The target is a PPC domain-containing protein from Desulfovibrionaceae, possibly a single domain of it: MIVSEGRLGRVFVLRLGDGDRLPDAIEDFARTRGVEAALVAALGGLENGRLVTGPEDGRTMPPTAMLTAIDAVHEAAAVGTLFPGPDGTPRLHMHAALGRKGETKTGCVRPGLDVWKIFEVVVIEITGTDLARAKDPETGFELLGRKHG

The starting antibody Fv, numbered sequentially along each chain: VH: DVQLQESGPSLVKPSQTLSLTCSVTGDLDLVQGLSWIRKFPGNRLEYMGYVFDAERNKYNPSLKSRISITRDTSKNQYYLDLNSVTTEDTATYYCANVLLDYWGQGTLVTVSA VL: DIVLTQSPATLSVTPGNSVSLSCRASQSVDNYFHWYQQKSHESPRLLIKYASTRLSGIPSRFRGRGRGTRFRLSINSVETEDFGMYFCQQFSYFPLTFGGGTKLEIK

Folding the sequences together gives this model.
Amino acid sequence: MIVSEGRLGRVFVLRLGDGDRLPDAIEDFARTRGVEAALVAALGGLENGRLVTGPEDGRTMPPTAMLTAIDAVHEAAAVGTLFPGPDGTPRLHMHAALGRKGETKTGCVRPGLDVWKIFEVVVIEITGTDLARAKDPETGFELLGRKHG
Amino acid sequence: DVQLQESGPSLVKPSQTLSLTCSVTGDLDLVQGLSWIRKFPGNRLEYMGYVFDAERNKYNPSLKSRISITRDTSKNQYYLDLNSVTTEDTATYYCANVLLDYWGQGTLVTVSA
Amino acid sequence: DIVLTQSPATLSVTPGNSVSLSCRASQSVDNYFHWYQQKSHESPRLLIKYASTRLSGIPSRFRGRGRGTRFRLSINSVETEDFGMYFCQQFSYFPLTFGGGTKLEIK
């Protein structure tokens, strides 16, 4: 278990629209406002892109991601976190549940997921933590760890 | 829409401090933090660093002991100080927002005896 | 520092023809990668963010692709206004670094 105690910072409410893409729009906003760490909650319409819907085999390291295409409009609910990446800028790790026609695809958001009409995002800044993302050699994932060790 | 404009001397002598100002007007929400970038003769671009405030800044390690980037929030101005310059610091200096999608016009600074 | 190597250094083209510019990174930068255009006596202009997303107002003849260490910028049916310098830039690792540029000139 890794634990870092922080404090609540600023709260932002964003309305994304057509032409905005995930995770880029949220990461760009965070960089523009100097937000290094945050909880992100969001909901709205998403289309076009891909989700990682799990590893193909949980026993193979590094695991091969299963990519599921999102090729139509879906109703989405998403939760993510922002923490500094290797350059010290915020990186979004977000999972979304995308519903359509009574079925749900759930997975990790990959670049190029388009907003359809409206996507409401709440960004809750976390200050005073010493956490960052770094690539883990075994899994290949950018895992959350301490900046200094 | 936002506008960034660099100002300062065009000629600086070796061993002096190069000091530039970036003034920001228009939609200030697009520029909260600010970056400095320079372009050497021969078209090589170098990212110098950024500032949000005294506690949130980062400098290119190649310039670490010589560079300071600061902000005056009341004037919407940002400052670059580069100490102990040599002729190798001759370049066009740009300010830009942190996303590097809004740039100033650039100002040529020549370091010459 | 991440080294970005652009090729070719100069690309001569007749207007109406298509071209492709290459940029290679010394290690993976994922899609944290931009393309810029710079014309004489102007500041750099961001064309493509995140390897493939055109900024508003950038003509559709510009297309970026790539991920990791290999990136390309394509310009279909080059117009006379497209001539100038093109730079790639990574922002996966600090310090941010730029490629050496490709000059696009009239043949």
């Amino acid at each position: 278990m890794i634990v870092s105690e922080g404090r609540l910072g600023r709260v932002f409410v964003l309305r994304l629209g057509d032409g905005d893409r995930l995770p880029d729009a949220i990461e760009d906003f965070a960089r523009t406002r100097g937000v290094e760490a945050a909880l992100v909650a969001a909901l709205g319409g998403l289309e076009n892109g891909r989700l990682v819907t799990g590893p193909e085999d949980g026993r193979t390291m590094p695991p091969t991601a299963m990519l599921t295409a999102i090729d139509a409009v879906h109703e989405a609910a998403a939760v993510g976190t922002l923490f500094p990446g290797p350059d010290g800028t915020p990186r979004l790790h977000m999972h979304a549940a995308l519903g359509r026609k009574g079925e749900t695809k759930t997975g990790c958001v990959r670049p190029g997921l388009d907003v359809w009409k409206i996507f409401e995002v709440v960004v809750i800044e976390i200050t005073g933590t010493d956490l960052a993302r770094a690539k883990d050699p075994e899994t290949g994932f950018e895992l959350l760890g301490r900046k200094h060790g | 829409d936002v506008q960034l404009q660099e100002s300062g001397p065009s000629l600086v002598k070796p061993s002096q401090t190069l000091s530039l100002t970036c003034s920001v007007t228009g939609d200030l929400d697009l520029v909260q933090g600010l970056s400095w970038i320079r372009k050497f003769p021969g078209n090589r671009l170098e990212y110098m660093g950024y500032v949000f405030d005294a506690e949130r800044n980062k400098y290119n390690p190649s310039l670490k002991s010589r560079i300071s980037i600061t902000r005056d929030t009341s004037k919407n101005q940002y400052y670059l100080d580069l100490n102990s310059v040599t002729t190798e610091d001759t370049a066009t200096y740009y300010c830009a927002n942190v996303l590097l999608d809004y740039w100033g016009q650039g100002t040529l600074v020549t370091v010459s005896a | 520092d991440i080294v970005l190597t652009q090729s070719p250094a100069t690309l001569s083209v007749t207007p109406g023809n298509s071209v492709s510019l290459s940029c290679r990174a010394s290690q993976s930068v994922d899609n944290y990668f931009h393309w810029y255009q710079q014309k004489s006596h102007e500041s750099p202009r961001l064309l493509i963010k995140y390897a493939s997303t055109r900024l508003s107002g950038i003509p559709s003849r510009f297309r970026g692709r790539g991920r990791g260490t290999r990136f390309r910028l394509s310009i279909n049916s080059v117009e006379t206004e497209d001539f100038g310098m093109y730079f790639c830039q990574q922002f996966s690792y600090f310090p941010l670094t730029f490629g050496g540029g490709t000059k696009l000139e009239i043949k």

All structures and binding effects described here are computed, and none is measured.

The first variant is light-chain Y32Q/T53E. Tyr32, in CDR-L1, hydrogen-bonds to target Glu27 and packs against it and Arg91, while Thr53, in CDR-L2, hydrogen-bonds to target Arg21. The predicted effect on binding is strongly unfavorable. No reliable complex emerges, so the new contacts are unknown. Losing the aromatic ring may matter, as may adding a carboxylate near the acidic stretch of the target helix.

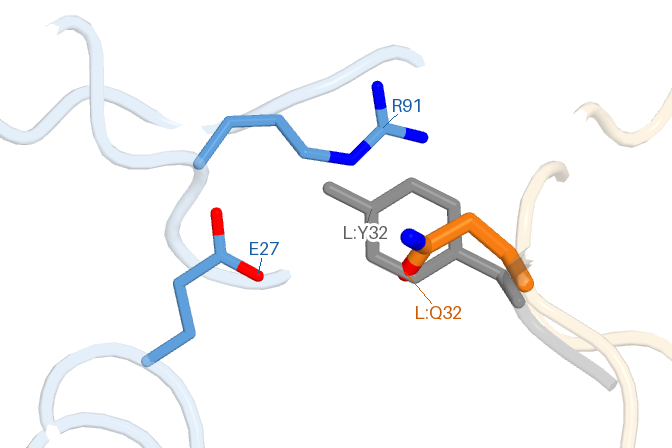
Light-chain Y32Q beside target Glu27 and Arg91, with the old side chain in gray, the new one in orange and target residues in blue. Only one of the repeated predictions is pictured each time, with dashes for its possible hydrogen bonds; the description keeps to bonds found in a majority of the models.

Light-chain Y50K/T53H/F91W again replaces the partner of target Arg21. It also changes Tyr50, which rests on target Asp24 and Asp28 and hydrogen-bonds to the latter, and CDR-L3 Phe91, which lies against target Arg31. Applied to this binder, the set is predicted to be highly detrimental. The variant cannot be placed with confidence. Lysine suits the aspartates in charge but lacks a flat packing face, and tryptophan may crowd Arg31.

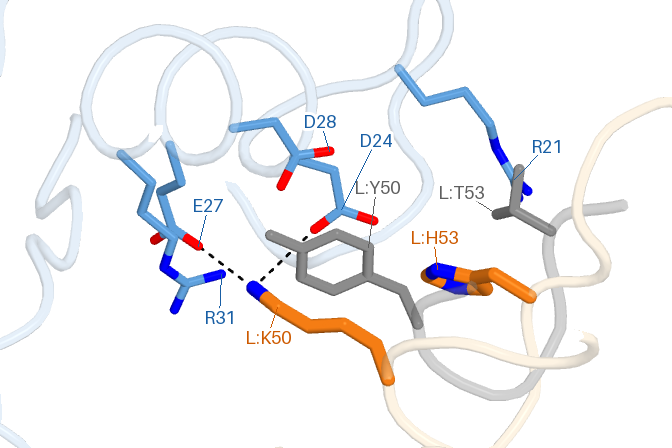
Light-chain Y50K and T53H with target Arg21, Asp24, Glu27, Asp28 and Arg31.

Light-chain K49P/T53S alters Lys49, a framework residue salt-bridged to target Asp28, together with Thr53 at target Arg21. The prediction, in brief, is much worse, and the binding mode is unresolved. Serine keeps a hydroxyl, whereas proline removes the charge and may distort the strand leading into CDR-L2, making it the likelier cause.

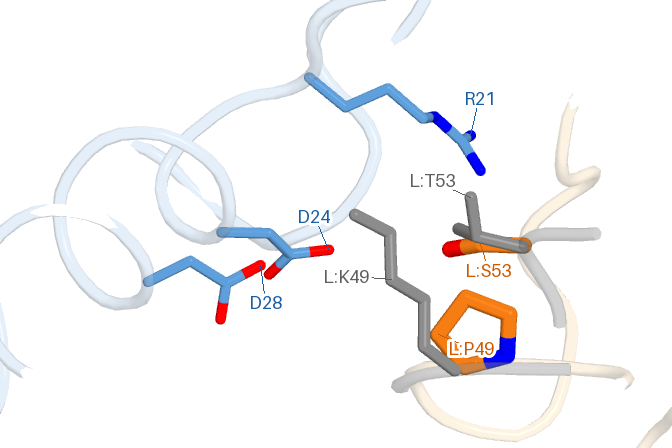
Light-chain K49P/T53S, superimposed on the earlier design's pose, with target Arg21, Asp24 and Asp28.

The next variant pairs heavy-chain G33L with light-chain S92G. Gly33, in CDR-H1, only grazes target Thr32, and Ser92 uses its backbone to hydrogen-bond to target Arg91 and the backbone of Asp87. The modelled interface is better than the starting one, and this variant becomes the incumbent. Leu33 lightly brushes target Arg31 through Gly34, while Gly92 keeps the Arg91 bond but loses that to Asp87. Leucine may fill space at the end of the helix, or glycine may relax CDR-L3, but neither is tested alone.

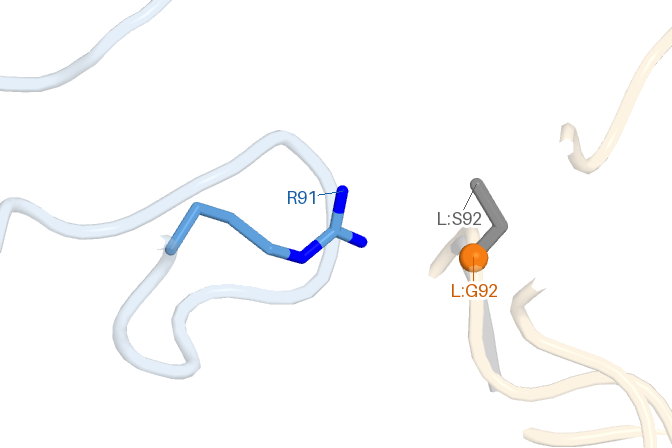
Light-chain S92G with target Arg91.

Heavy-chain F52L is combined with light-chain Y32D. Phe52, in CDR-H2, now has only marginal contact with target Arg33, and Tyr32 still bridges target Glu27 and Arg91. With both mutations in the sequence, predicted affinity is far lower. No dependable pose is found. Aspartate at position 32 would give up ring packing and bring a negative charge toward Glu27, a plausible source of the loss.

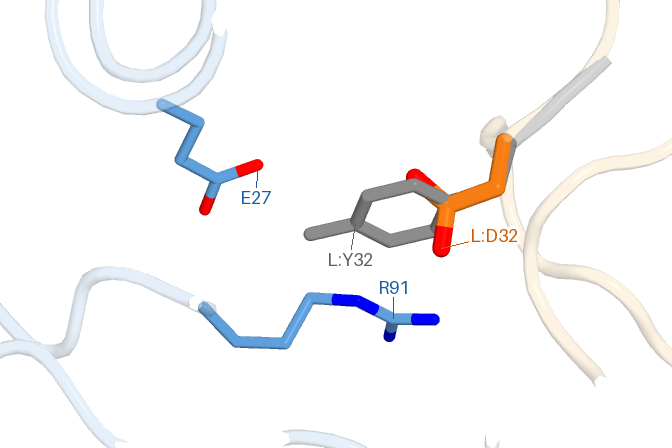
Light-chain Y32D, overlaid on the earlier design's pose, with target Glu27 and Arg91.

Heavy-chain L99K changes a CDR-H3 leucine that sits against target Asp28 and Arg31. Predicted engagement with the target fades sharply, leaving no well-defined complex. As the only mutation, it accounts for the loss. The site probably needs nonpolar packing, and a lysine could be partly buried beside the positive Arg31, despite the nearby aspartate.

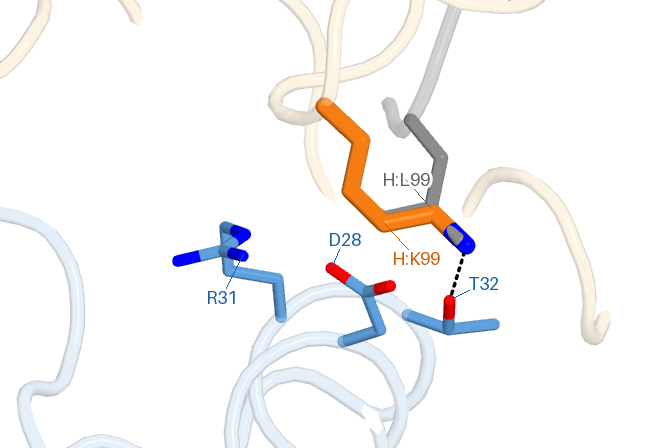
Heavy-chain L99K with target Asp28, Arg31 and Thr32.

Heavy-chain R56K accompanies light-chain Y50A/F94L. Arg56 hydrogen-bonds to the backbone of target Gly34, and Phe94 packs against target Asp87. Tyr50 covers target Asp24 and Asp28 and, in the incumbent, hydrogen-bonds to both Asp28 and Arg31. The computed effect is markedly unfavorable, with no trustworthy pose. Alanine removes both the ring and the hydroxyl at position 50, although the other mutations may share the cost.

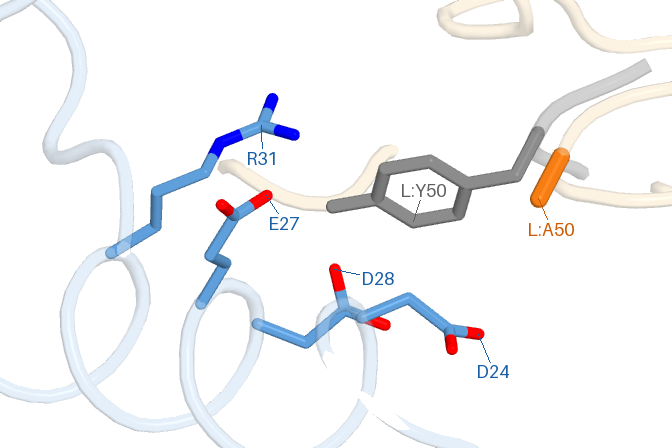
Light-chain Y50A with target Asp24, Glu27, Asp28 and Arg31.

Heavy-chain V98I is joined by light-chain S52I/T53V. CDR-H3 Val98 packs against target Arg31, while Ser52 skims target Arg21 and Thr53 hydrogen-bonds to it. The combination is predicted to benefit binding and is carried forward as the incumbent. Ile98 stays against Arg31, Ile52 remains peripheral, and Val53 trades the hydrogen bond for packing on Arg21. Extra nonpolar surface along the arginine side chains may explain the gain, though no single mutation can be credited. The Thr53 hydrogen bond appears dispensable.

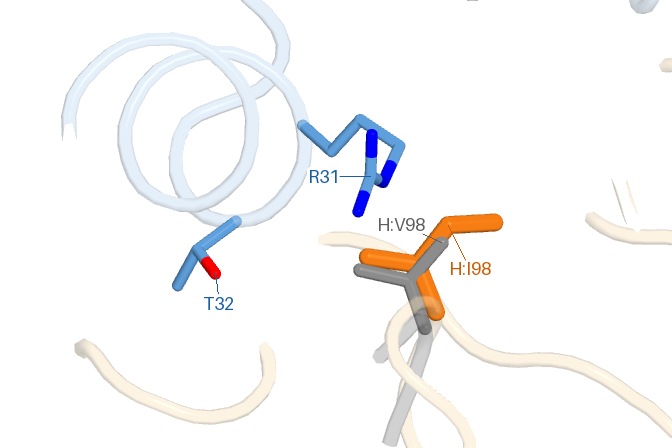
Heavy-chain V98I with target Arg31 and Thr32.

Heavy-chain I98L replaces the new isoleucine at target Arg31 with its isomer. In a word, the prediction is worse. Leu98 retains Arg31 and reaches target Thr89, and heavy-chain Leu99 picks up target Thr32. The backbones of light-chain Phe91 and Phe94 also gain hydrogen bonds to target Arg91 and Pro86, respectively. These additions do not explain the decline. A β-branched residue, valine or isoleucine, may hold CDR-H3 in a more suitable shape.

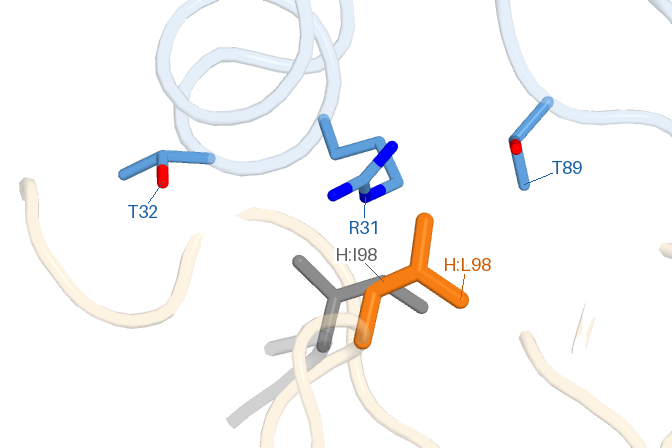
Heavy-chain I98L with target Arg31, Thr32 and Thr89.

Light-chain Y32W/G92H changes two residues at target Arg91: Tyr32 packs against it while hydrogen-bonding to target Glu27, and Gly92 binds it through the backbone. The modelled interface is far poorer than the incumbent's. Trp32 keeps the packing but loses the Glu27 bond. His92 retains the backbone bond, adds another to Arg91, touches target Pro86 and restores the backbone link to Asp87. The lost tyrosine hydroxyl, or crowding by the larger rings, may outweigh these gains.

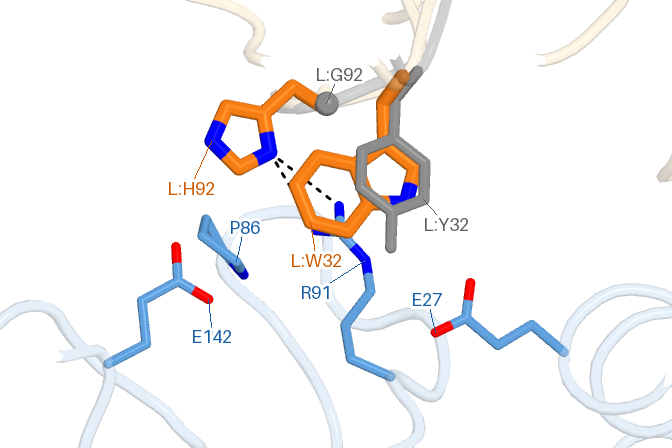
Light-chain Y32W/G92H with target Glu27, Pro86, Arg91 and Glu142.

Heavy-chain F52Q with light-chain Y50N puts amides in place of two rings. Phe52 now rests on target Gly34, and Tyr50 spans target Asp24, Asp28 and Arg31. Once these mutations are present, expected affinity is lower. Gln52 preserves the Gly34 contact, but Asn50 touches only Asp24. Asparagine seems too short to make the tyrosine's hydrogen bonds to Asp28 and Arg31.

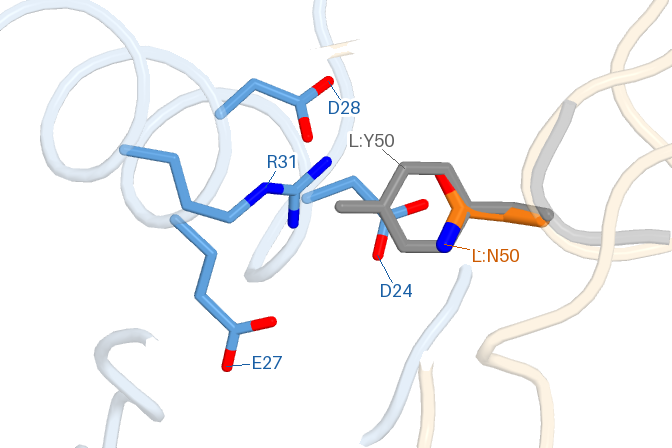
Light-chain Y50N with target Asp24, Glu27, Asp28 and Arg31.

Light-chain Y50F/F94V removes the hydroxyl through which Tyr50 bonds to target Asp28 and Arg31, and shrinks the residue lying on target Asp87. Modelled engagement weakens greatly, and no convincing pose remains. A ring alone may not suffice at position 50, but the loss of Phe94 packing could equally contribute.

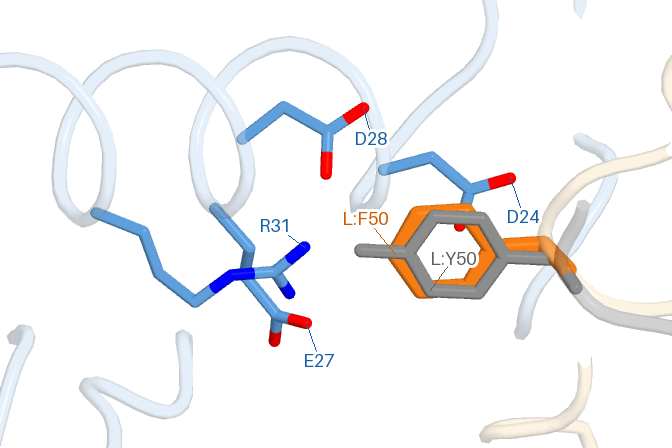
Light-chain Y50F with target Asp24, Glu27, Asp28 and Arg31.

Heavy-chain F52T is tested with light-chain Y32H/Y50R. In the incumbent, Phe52 contacts target Gly34, Tyr32 contacts target Glu27 and Arg91, and Tyr50 contacts target Asp24, Asp28 and Arg31. The predicted effect is strongly unfavorable. Thr52 makes no persistent contact, and His32 packs and hydrogen-bonds with Arg91 but abandons Glu27. Arg50 forms salt bridges with Asp24, Glu27 and Asp28, yet also approaches the like charge of Arg31. Heavy-chain Arg56 loses its Gly34 bond and nears target Lys147, while the Ile98 backbone gains a bond to Arg31. The salt bridges apparently cannot make up for the lost aromatic contacts and accompanying shifts.

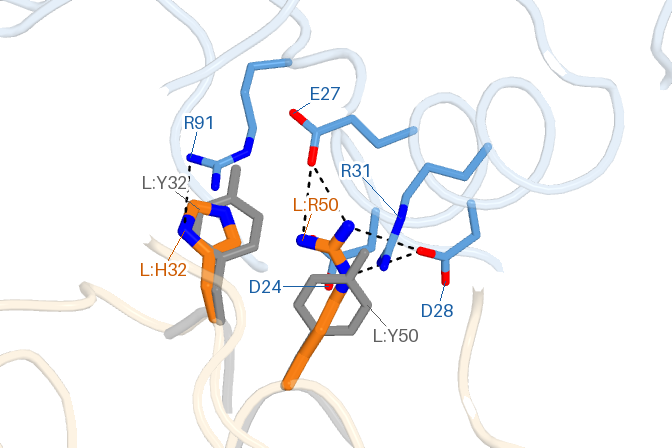
Light-chain Y32H/Y50R with target Asp24, Glu27, Asp28, Arg31 and Arg91.

Light-chain L96R changes a CDR-L3 leucine that has no consistent contact with the target. Applied to this binder, it is predicted to be beneficial, and the variant becomes the incumbent. Arg96 lies near target Arg31, a nominally repulsive pairing, and heavy-chain Lys58 gains packing on target Gly88. The contacts do not readily explain the improvement, which may arise indirectly from adjustment of neighboring loops.

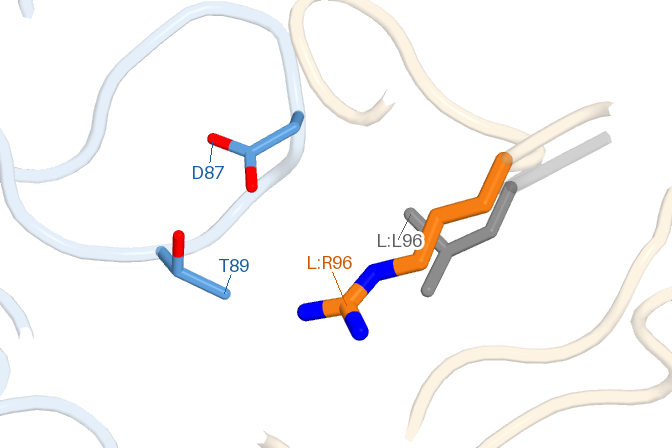
Light-chain L96R with target Asp87 and Thr89.

Heavy-chain L30P alters a CDR-H1 leucine in glancing contact with target Thr32. The prediction is best summed up as neutral, and the incumbent is retained. Pro30 is just as peripheral. Heavy-chain Asp29 and Gln32 lose their packing on target Arg33, while light-chain Tyr32 regains packing on target Glu27, and these changes may roughly cancel.

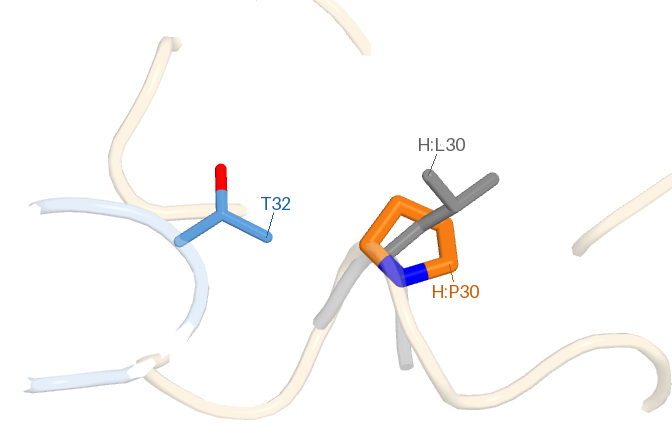
Heavy-chain L30P with target Thr32.

The best design overall carries heavy-chain G33L/V98I and light-chain S52I/T53V/S92G/L96R. It has a confidently modelled interface and is predicted to bind far better than the starting Fv.

Its sequence is: VH: DVQLQESGPSLVKPSQTLSLTCSVTGDLDLVQLLSWIRKFPGNRLEYMGYVFDAERNKYNPSLKSRISITRDTSKNQYYLDLNSVTTEDTATYYCANILLDYWGQGTLVTVSA VL: DIVLTQSPATLSVTPGNSVSLSCRASQSVDNYFHWYQQKSHESPRLLIKYAIVRLSGIPSRFRGRGRGTRFRLSINSVETEDFGMYFCQQFGYFPRTFGGGTKLEIK

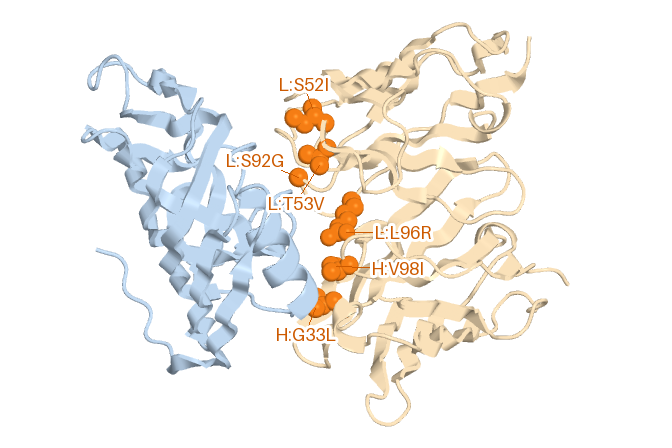
The final complex, with the target in pale blue, the binder in pale orange and side chains that differ from the start as orange spheres.

The predictions favor a binder that covers the target helix from Asp24 to Arg33 with aromatic and aliphatic side chains, supported by well-placed polar bonds. At its acidic face, they favor light-chain Tyr32 for target Glu27 and Arg91, Tyr50 for Asp24, Asp28 and Arg31, and Lys49 for Asp28. Every variant replacing one of these fares worse, although each also carries other mutations. Target Arg31 is best served by nonpolar packing from heavy-chain Ile98 and Leu99 and light-chain Phe91.

At the end of the helix, the favored design keeps heavy-chain Asp29 paired with target Arg33, and Phe52 and Arg56 at target Gly34. Light-chain Tyr93 and Phe94 cover target Pro86 and Asp87, Gly92 offers its backbone to target Arg91, and Val53 packs against target Arg21. Light-chain Arg96 is favored for reasons that remain unclear. The predictions argue against lysine at heavy-chain position 99, leucine at position 98, and exchanging the light-chain tyrosines for charged residues, even where that creates new salt bridges.